# Mutations in a minibinder against a LuxR-family regulator

The binder covers a largely hydrophobic surface of helices and adjoining loops on its target, a LuxR-family two-component transcriptional regulator from Burkholderiales. All structures and binding outcomes here are computed predictions, and none has been measured.

Target: MRALWIEDHQLVGDSFELLLQLIMPDASLDKARDLDSARRLMETFPYELVLLDWWLGTHDGERSIRMLREASRHTPIIVVSGDDRDVVMDRALALGASGYVPKSADPGALLEAVRVALRGGVSRPPRQNGKAGDGAPGGGPLQPVDVETLYPDLTPRQAEVFRALMRGSSDKQIARELDISDTTVKTHVRAILQIVGVHKRGEAAHEARVRGAGDL

Starting binder, 91 residues: SDDDDDDRYTVRRLIRRMEKFEKRLDPKRHGYLLSTVRIFKYLFKKNVFKLKKGKRDRLIKLAINAVKLMEEIVRRNDDDDDDDRRRRRRR

In silico complex, binder last:
Amino acid sequence: MRALWIEDHQLVGDSFELLLQLIMPDASLDKARDLDSARRLMETFPYELVLLDWWLGTHDGERSIRMLREASRHTPIIVVSGDDRDVVMDRALALGASGYVPKSADPGALLEAVRVALRGGVSRPPRQNGKAGDGAPGGGPLQPVDVETLYPDLTPRQAEVFRALMRGSSDKQIARELDISDTTVKTHVRAILQIVGVHKRGEAAHEARVRGAGDL
Amino acid sequence: SDDDDDDRYTVRRLIRRMEKFEKRLDPKRHGYLLSTVRIFKYLFKKNVFKLKKGKRDRLIKLAINAVKLMEEIVRRNDDDDDDDRRRRRRR
Repeated sequence: MRALWIEDHQLVGDSFELLLQLIMPDASLDKARDLDSARRLMETFPYELVLLDWWLGTHDGERSIRMLREASRHTPIIVVSGDDRDVVMDRALALGASGYVPKSADPGALLEAVRVALRGGVSRPPRQNGKAGDGAPGGGPLQPVDVETLYPDLTPRQAEVFRALMRGSSDKQIARELDISDTTVKTHVRAILQIVGVHKRGEAAHEARVRGAGDL
Repeated sequence: SDDDDDDRYTVRRLIRRMEKFEKRLDPKRHGYLLSTVRIFKYLFKKNVFKLKKGKRDRLIKLAINAVKLMEEIVRRNDDDDDDDRRRRRRR
């Protein structure tokens, strides 16, 4: 697995590479100090994961996510930031981030956010400041659409699997939640990938979210 | 084993050194150093003895070098700030 860390402090990336290798021993981490370097690397190598500092130099994360999506539509992006305001987290997720992890969080939370994103899910900290949807990008809230509406070829069971996949549940967790075998879950995931027209479960989750799907 | 006991002693000392260094950090000025220290503490407190000896040795060596570098970064920043104040006053 190849990941890209976009951060102007190289020492953080070196320590995170070791952390990432706990769950993925063959993982490699490329490091970019700015968005231009990151774009060039993404044009050269297929990355399976991007980690992004929301405040990269003078750029805010909104510009960063938009530019990264131009370079890759499907690669999971986890935002790592010292900014823990709900409005920033909601904005990052609305722009298509697969996770938002405060720098103050336990490093296990960052590792779990990576696991969730690689399984096609989305993660953020619990809300701390009251109102749901407060300050969400785009003004009025968009109502989530069921995956069955976006992908009518899904069976009801496949839609349940897809929603669990989008929440970041592992195959074993999905099997337990739905009282079916791991093998049956894998078969459903394969069918979901074909219906969505992608090769990886993270790509399926991102494609559905771009089209307005909810994970409930 | 005897190798595990030696490594446990070294890891305990590194955790203590990192905890002392962490107290010197200002979260607003040294956020990335704080993140780095917390990642190493997580690796050592929960996971290091799950690793095979070769990987554990490499992690220990990297952590020693990283802590030395982080301590040097904080020391140099303090020296640079003092020099800037002195140069402004000489005007």

Initially, binder helix 2 makes most of the contacts, lying across the target's Leu11, Val12, Ser15, Leu18, Leu19, Leu22 and Pro107. Each design is compared with the baseline, the best sequence up to that point.

## Helix 2 and the hydrophobic patch

The design with I39R and K55Y scores below the starting binder. Binder Ile39 originally packs against target Ser15, Phe16, Leu19 and Pro107, whereas Lys55 only grazes target Pro25. A charge in that nonpolar setting is a plausible cause, but the variant cannot be placed reliably and neither mutation is tested alone.

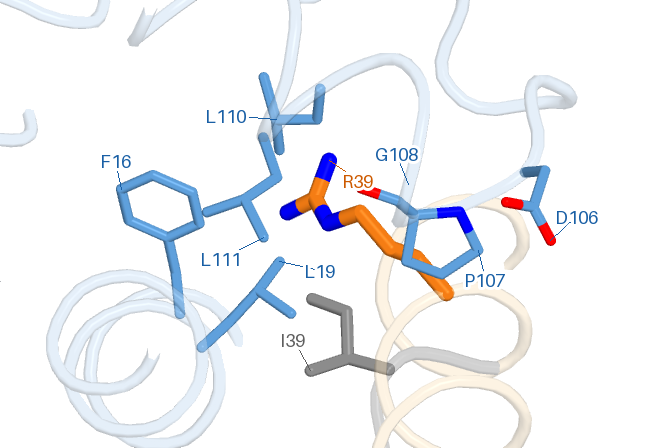
I39R near target Phe16, Leu19 and Pro107, overlaid on the earlier pose, with the old side chain gray, the new one orange and target residues blue. Here and below, any dashes link polar atoms that lie close in one sampled model; the text follows the consensus of the predictions, so the two can differ.

T36A with Y42W is predicted to bind worse, and its position on the target is uncertain. In the baseline, binder Thr36 rests on target Leu11, and Tyr42 on target Leu19, Pro107 and Gly108. Alanine may give up packing, or tryptophan may be too bulky.

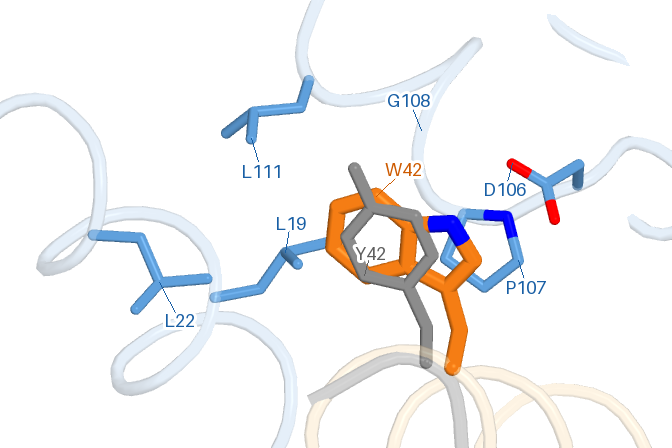
Y42W overlaid on the earlier pose, beside target Leu19, Pro107 and Gly108.

Combining L33P and N47W also scores below the baseline. Binder Leu33 had brushed target Leu11 and Asn47 had lain against target Leu22, but no dependable binding mode emerges for the variant. Proline could disrupt helix 2, although the tryptophan may also contribute.

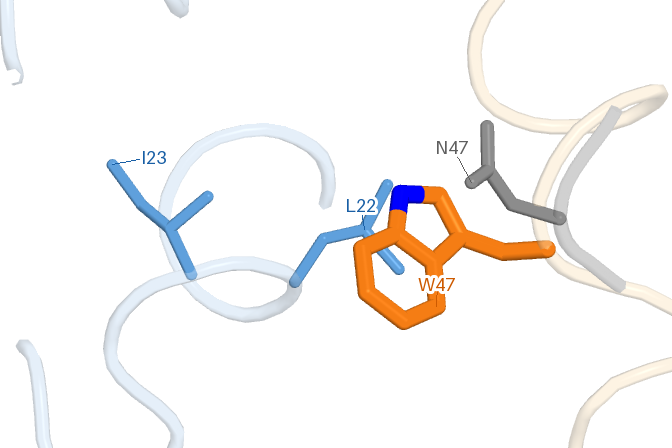
N47W overlaid on the earlier pose, near target Leu22 and Ile23.

S35F is predicted to bind better and becomes the baseline. Binder Ser35 hardly reaches target Lys103, whereas phenylalanine, in a shifted pose, packs against target Trp5, Val12, Val80, Lys103 and Leu110. The ring probably fills a hydrophobic pocket that serine leaves empty.

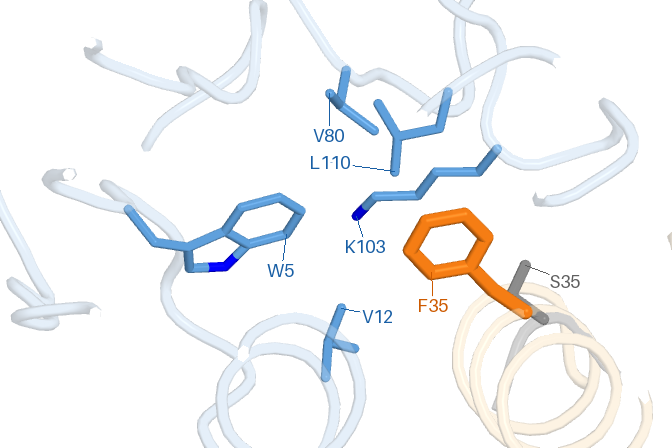
S35F among target Trp5, Val12, Val80, Lys103 and Leu110, with the old binder overlaid on the new pose.

With K28R, predicted binding is essentially unchanged, so lysine stays. Neither side chain holds a lasting contact with the target, and the charge is conserved.

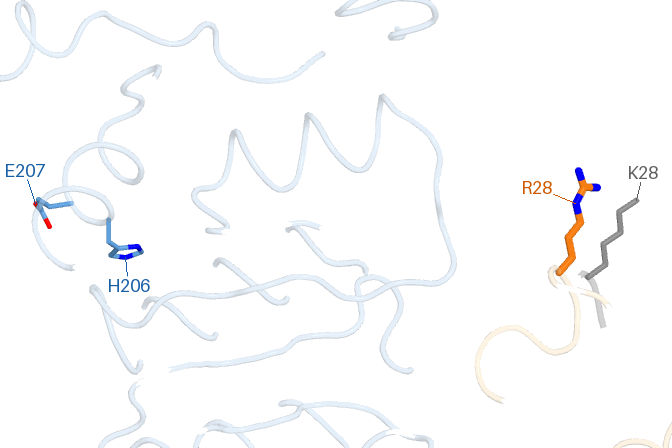
K28R with target His206 and Glu207.

## Helix 3 and the polar rim

K55R together with I64K scores far above the baseline, and both mutations are carried forward. Where binder Lys55 only grazed target Pro25, arginine hydrogen-bonds to that residue's backbone and to target Gln21, against which it also packs. Its guanidinium group is well suited to bridging such acceptors. Binder position 64 makes no persistent contact before or after.

The pose also shifts. Binder Arg58 gains a salt bridge to target Asp14, though it nears the like-charged target Lys31. Binder Leu62 replaces Met70 against target Leu11, and binder Arg38 loses its hydrogen bond to the target's Ser104 backbone. The contacts point toward Arg55, but I64K could act through the binder's own fold, so the gain belongs to the pair.

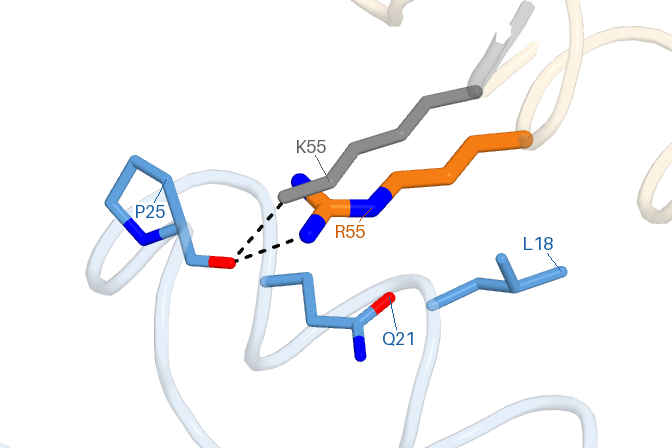
K55R beside target Leu18, Gln21 and Pro25.

## Around the pocket and along helix 3

Y32V is predicted to bind far worse. Binder Tyr32 lies against target His9 and Val12, while the shorter valine reaches only His9. Binder Phe35 also loses target Trp5 and Leu110, which suggests that tyrosine helps seat the neighboring ring. A new contact between binder Leu51 and target Leu22 does not compensate.

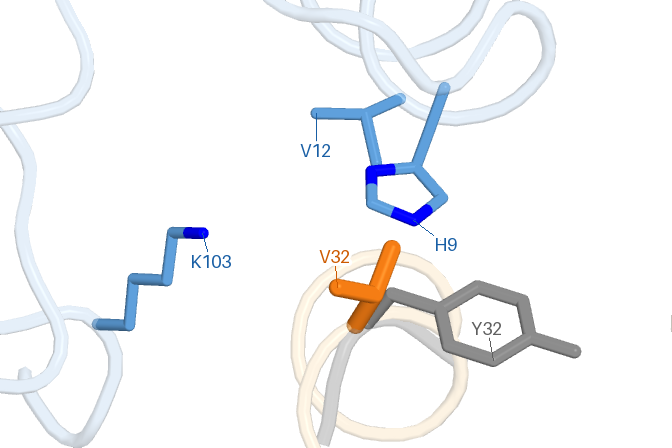
Y32V near target His9, Val12 and Lys103, with the old binder overlaid on the new pose.

L33Q scores far below the baseline as well. Binder Leu33 only skims target Leu11 and glutamine makes no stable contact, so direct packing explains little. The pose moves: binder Tyr32 gains target Lys103 and Val210, while binder Phe35, Arg38 and Leu62 lose target Trp5, Ser104 and Leu11, respectively. Leucine may support the arrangement of the binder's helices.

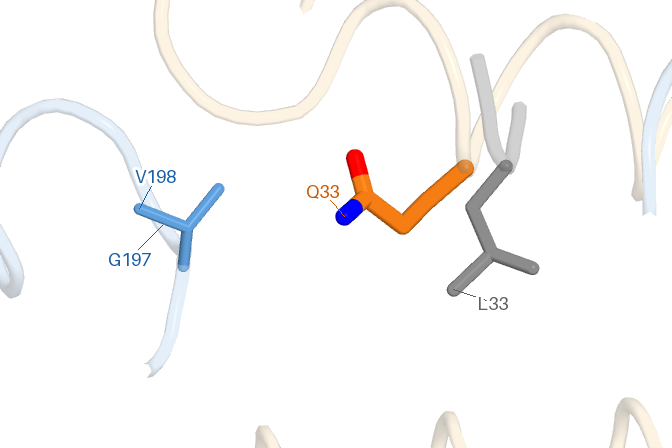
L33Q with target Gly197 and Val198, the old binder overlaid on the new pose.

D81P scores about level with the baseline and is not kept. Both residues stay clear of the target, so any distortion of helix 3 here apparently matters little.

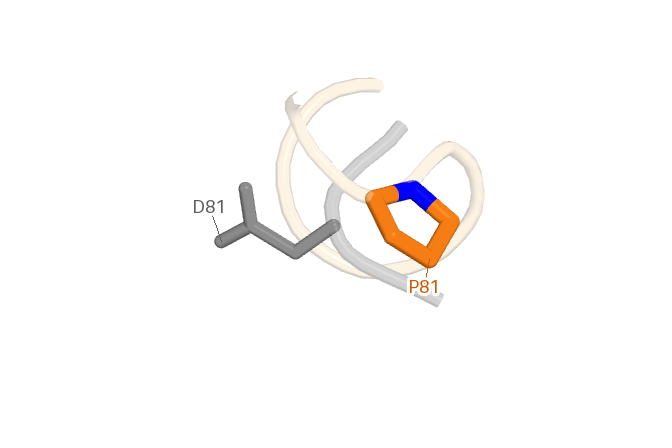
D81P with the old binder overlaid on the new pose and no target residue close enough to draw.

The design carrying F35E and T36I is predicted to bind far worse. Binder Glu35 retains only target Lys103 from the pocket that phenylalanine fills. Binder Ile36 keeps threonine's contact with target Leu11 and adds Val12, but binder Ile39 and Phe40 lose target Pro107 and Ser15, respectively. Replacing a buried ring with a carboxylate is the likelier cause, though T36I is not tested separately.

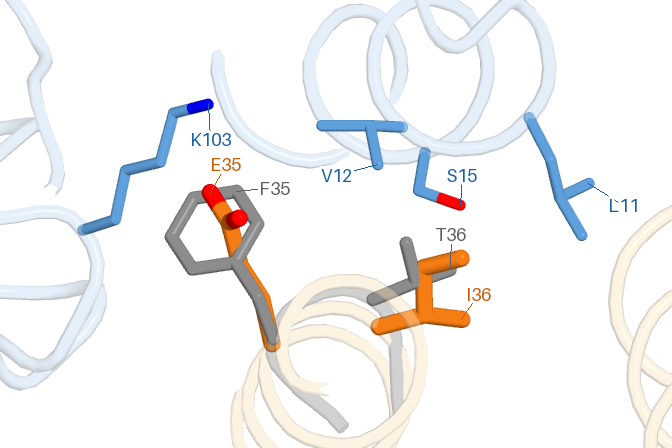
F35E and T36I near target Leu11, Val12, Ser15 and Lys103, with the old binder overlaid on the new pose.

## The flanks of the interface

Y42F with K61R makes little predicted difference, and the baseline stands. Like tyrosine, binder Phe42 covers target Leu19, Pro107, Gly108 and Leu111, so the hydroxyl appears dispensable. Binder position 61 stays off the target with either side chain.

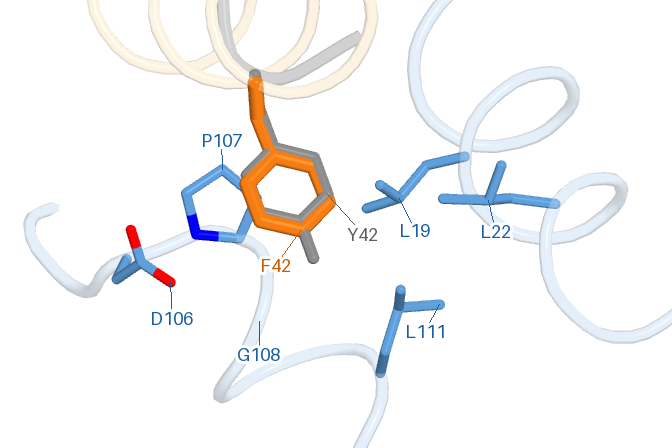
Y42F beside target Leu19, Pro107, Gly108 and Leu111, with the old binder overlaid on the new pose.

G31I paired with D81P scores much like the baseline and is set aside. Unlike glycine, binder Ile31 reaches target Lys103, and binder Thr36 picks up target Ser15, while position 81 remains out of contact. This extra packing on polar residues brings no evident benefit.

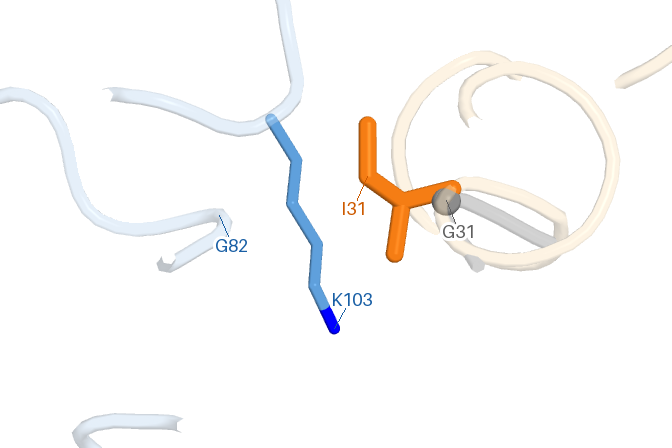
G31I next to target Gly82 and Lys103.

F40L is predicted to bind about equally well and is not adopted. Binder Phe40 packs on target Ser15, which leucine scarcely touches. Binder Ile39 loses target Pro107, and binder Arg58 trades its salt bridge to target Asp14 for packing on Leu18, so none of the lost contacts seems essential.

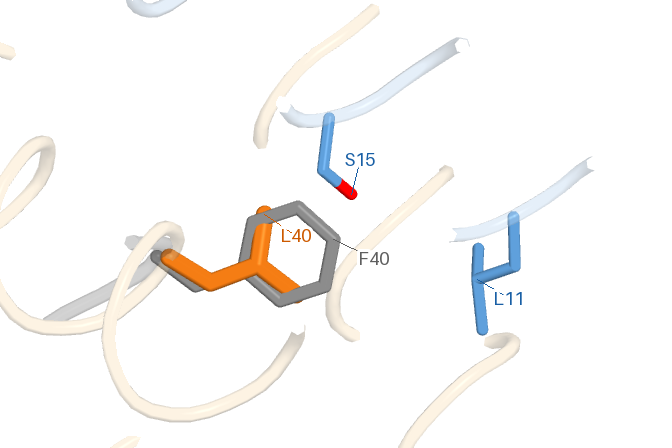
F40L near target Leu11 and Ser15.

Y32H combined with L62I scores below the baseline. Binder His32 keeps target His9 but loses Val12, as valine did. In a shifted pose, binder Ile62 meets target Leu18, whereas leucine lay on Leu11 and Asp14. Binder Thr36 slides from target Leu11 to Ser15, and binder Arg38 and Arg58 lose their respective contacts with target Ser104 and Asp14. Either mutation could be responsible.

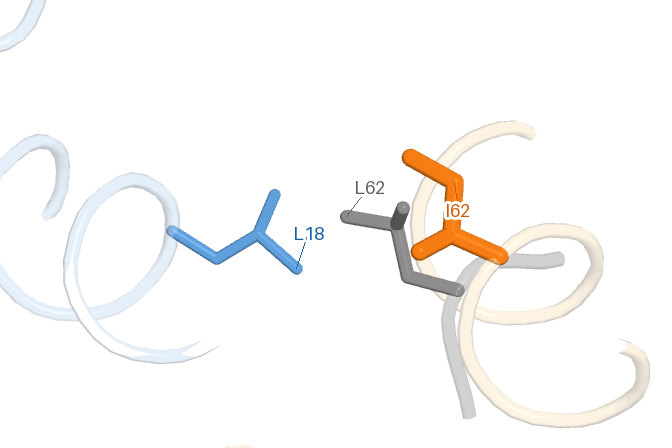
L62I beside target Leu18, with the old binder overlaid on the new pose.

For L59F with A66L, the score is nearly unchanged, and neither is retained. Binder Phe59 rests on target Leu18 just as leucine does. Binder Leu66 packs on target Leu11, which alanine only brushed, but binder Leu62 loses that contact, so one leucine may simply substitute for the other.

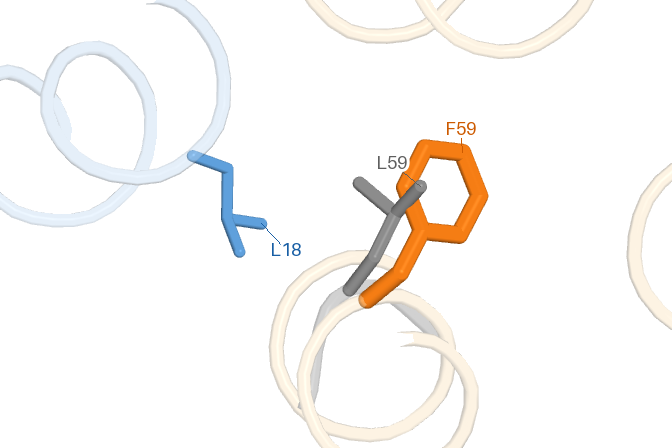
L59F against target Leu18.

D84E scores on a par with the baseline, and aspartate remains. The mutation preserves the charge at a binder position where neither residue engages the target.

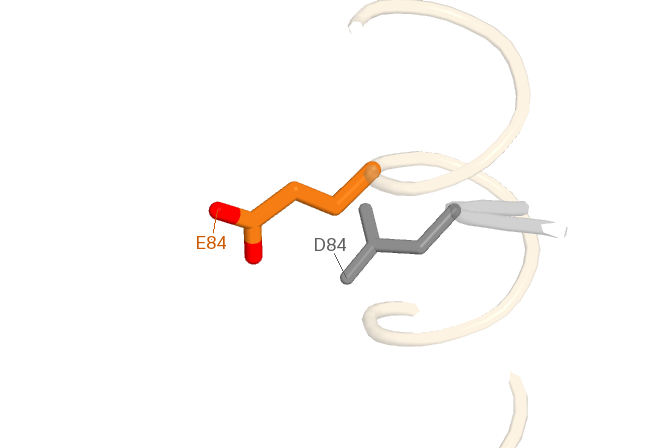
D84E with the old binder overlaid on the new pose and no target residue near enough to draw.

## What the predictions favor

The best design carries S35F, K55R and I64K. It is predicted to bind far better than the starting binder, with a confidently modeled interface.

Final binder: SDDDDDDRYTVRRLIRRMEKFEKRLDPKRHGYLLFTVRIFKYLFKKNVFKLKKGRRDRLIKLAKNAVKLMEEIVRRNDDDDDDDRRRRRRR

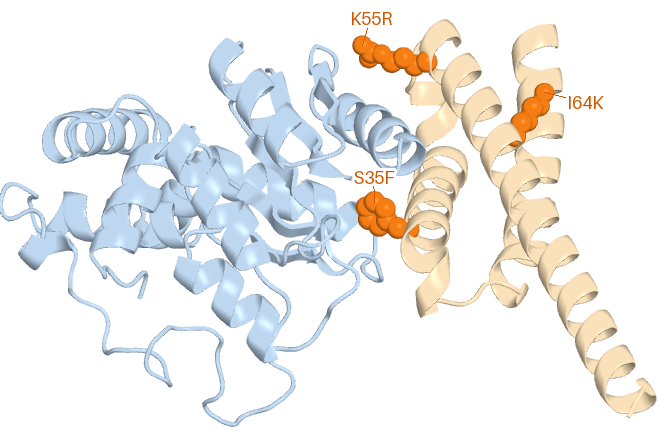
The final complex, with the target pale blue, the binder pale orange and the side chains changed by S35F, K55R and I64K as orange spheres.

The predictions favor a large hydrophobic ring at binder position 35, in the pocket formed by target Trp5, Val12, Val80, Lys103 and Leu110. They also favor tyrosine at 32, spanning target His9 and Val12, and leucine at 33 despite its scant contact. Binder Ile39, Leu43 and either tyrosine or phenylalanine at 42 cover the patch around target Leu19, while Thr36 and Leu62 cover target Leu11. Positions 40 and 59 appear to accept leucine or phenylalanine. At the rim, the favored design has Arg55 hydrogen-bonding to target Gln21 and Pro25, accompanied by Lys64, and Arg58 pairing with target Asp14 and Glu17.

The predictions argue against valine at binder position 32 and glutamine at 33. Less certainly, because these come only in paired mutations, they disfavor glutamate at 35, arginine at 39, tryptophan at 42 and proline at 33. The changes tried at positions 28, 61, 81 and 84, which make no lasting target contact, offer no predicted gain.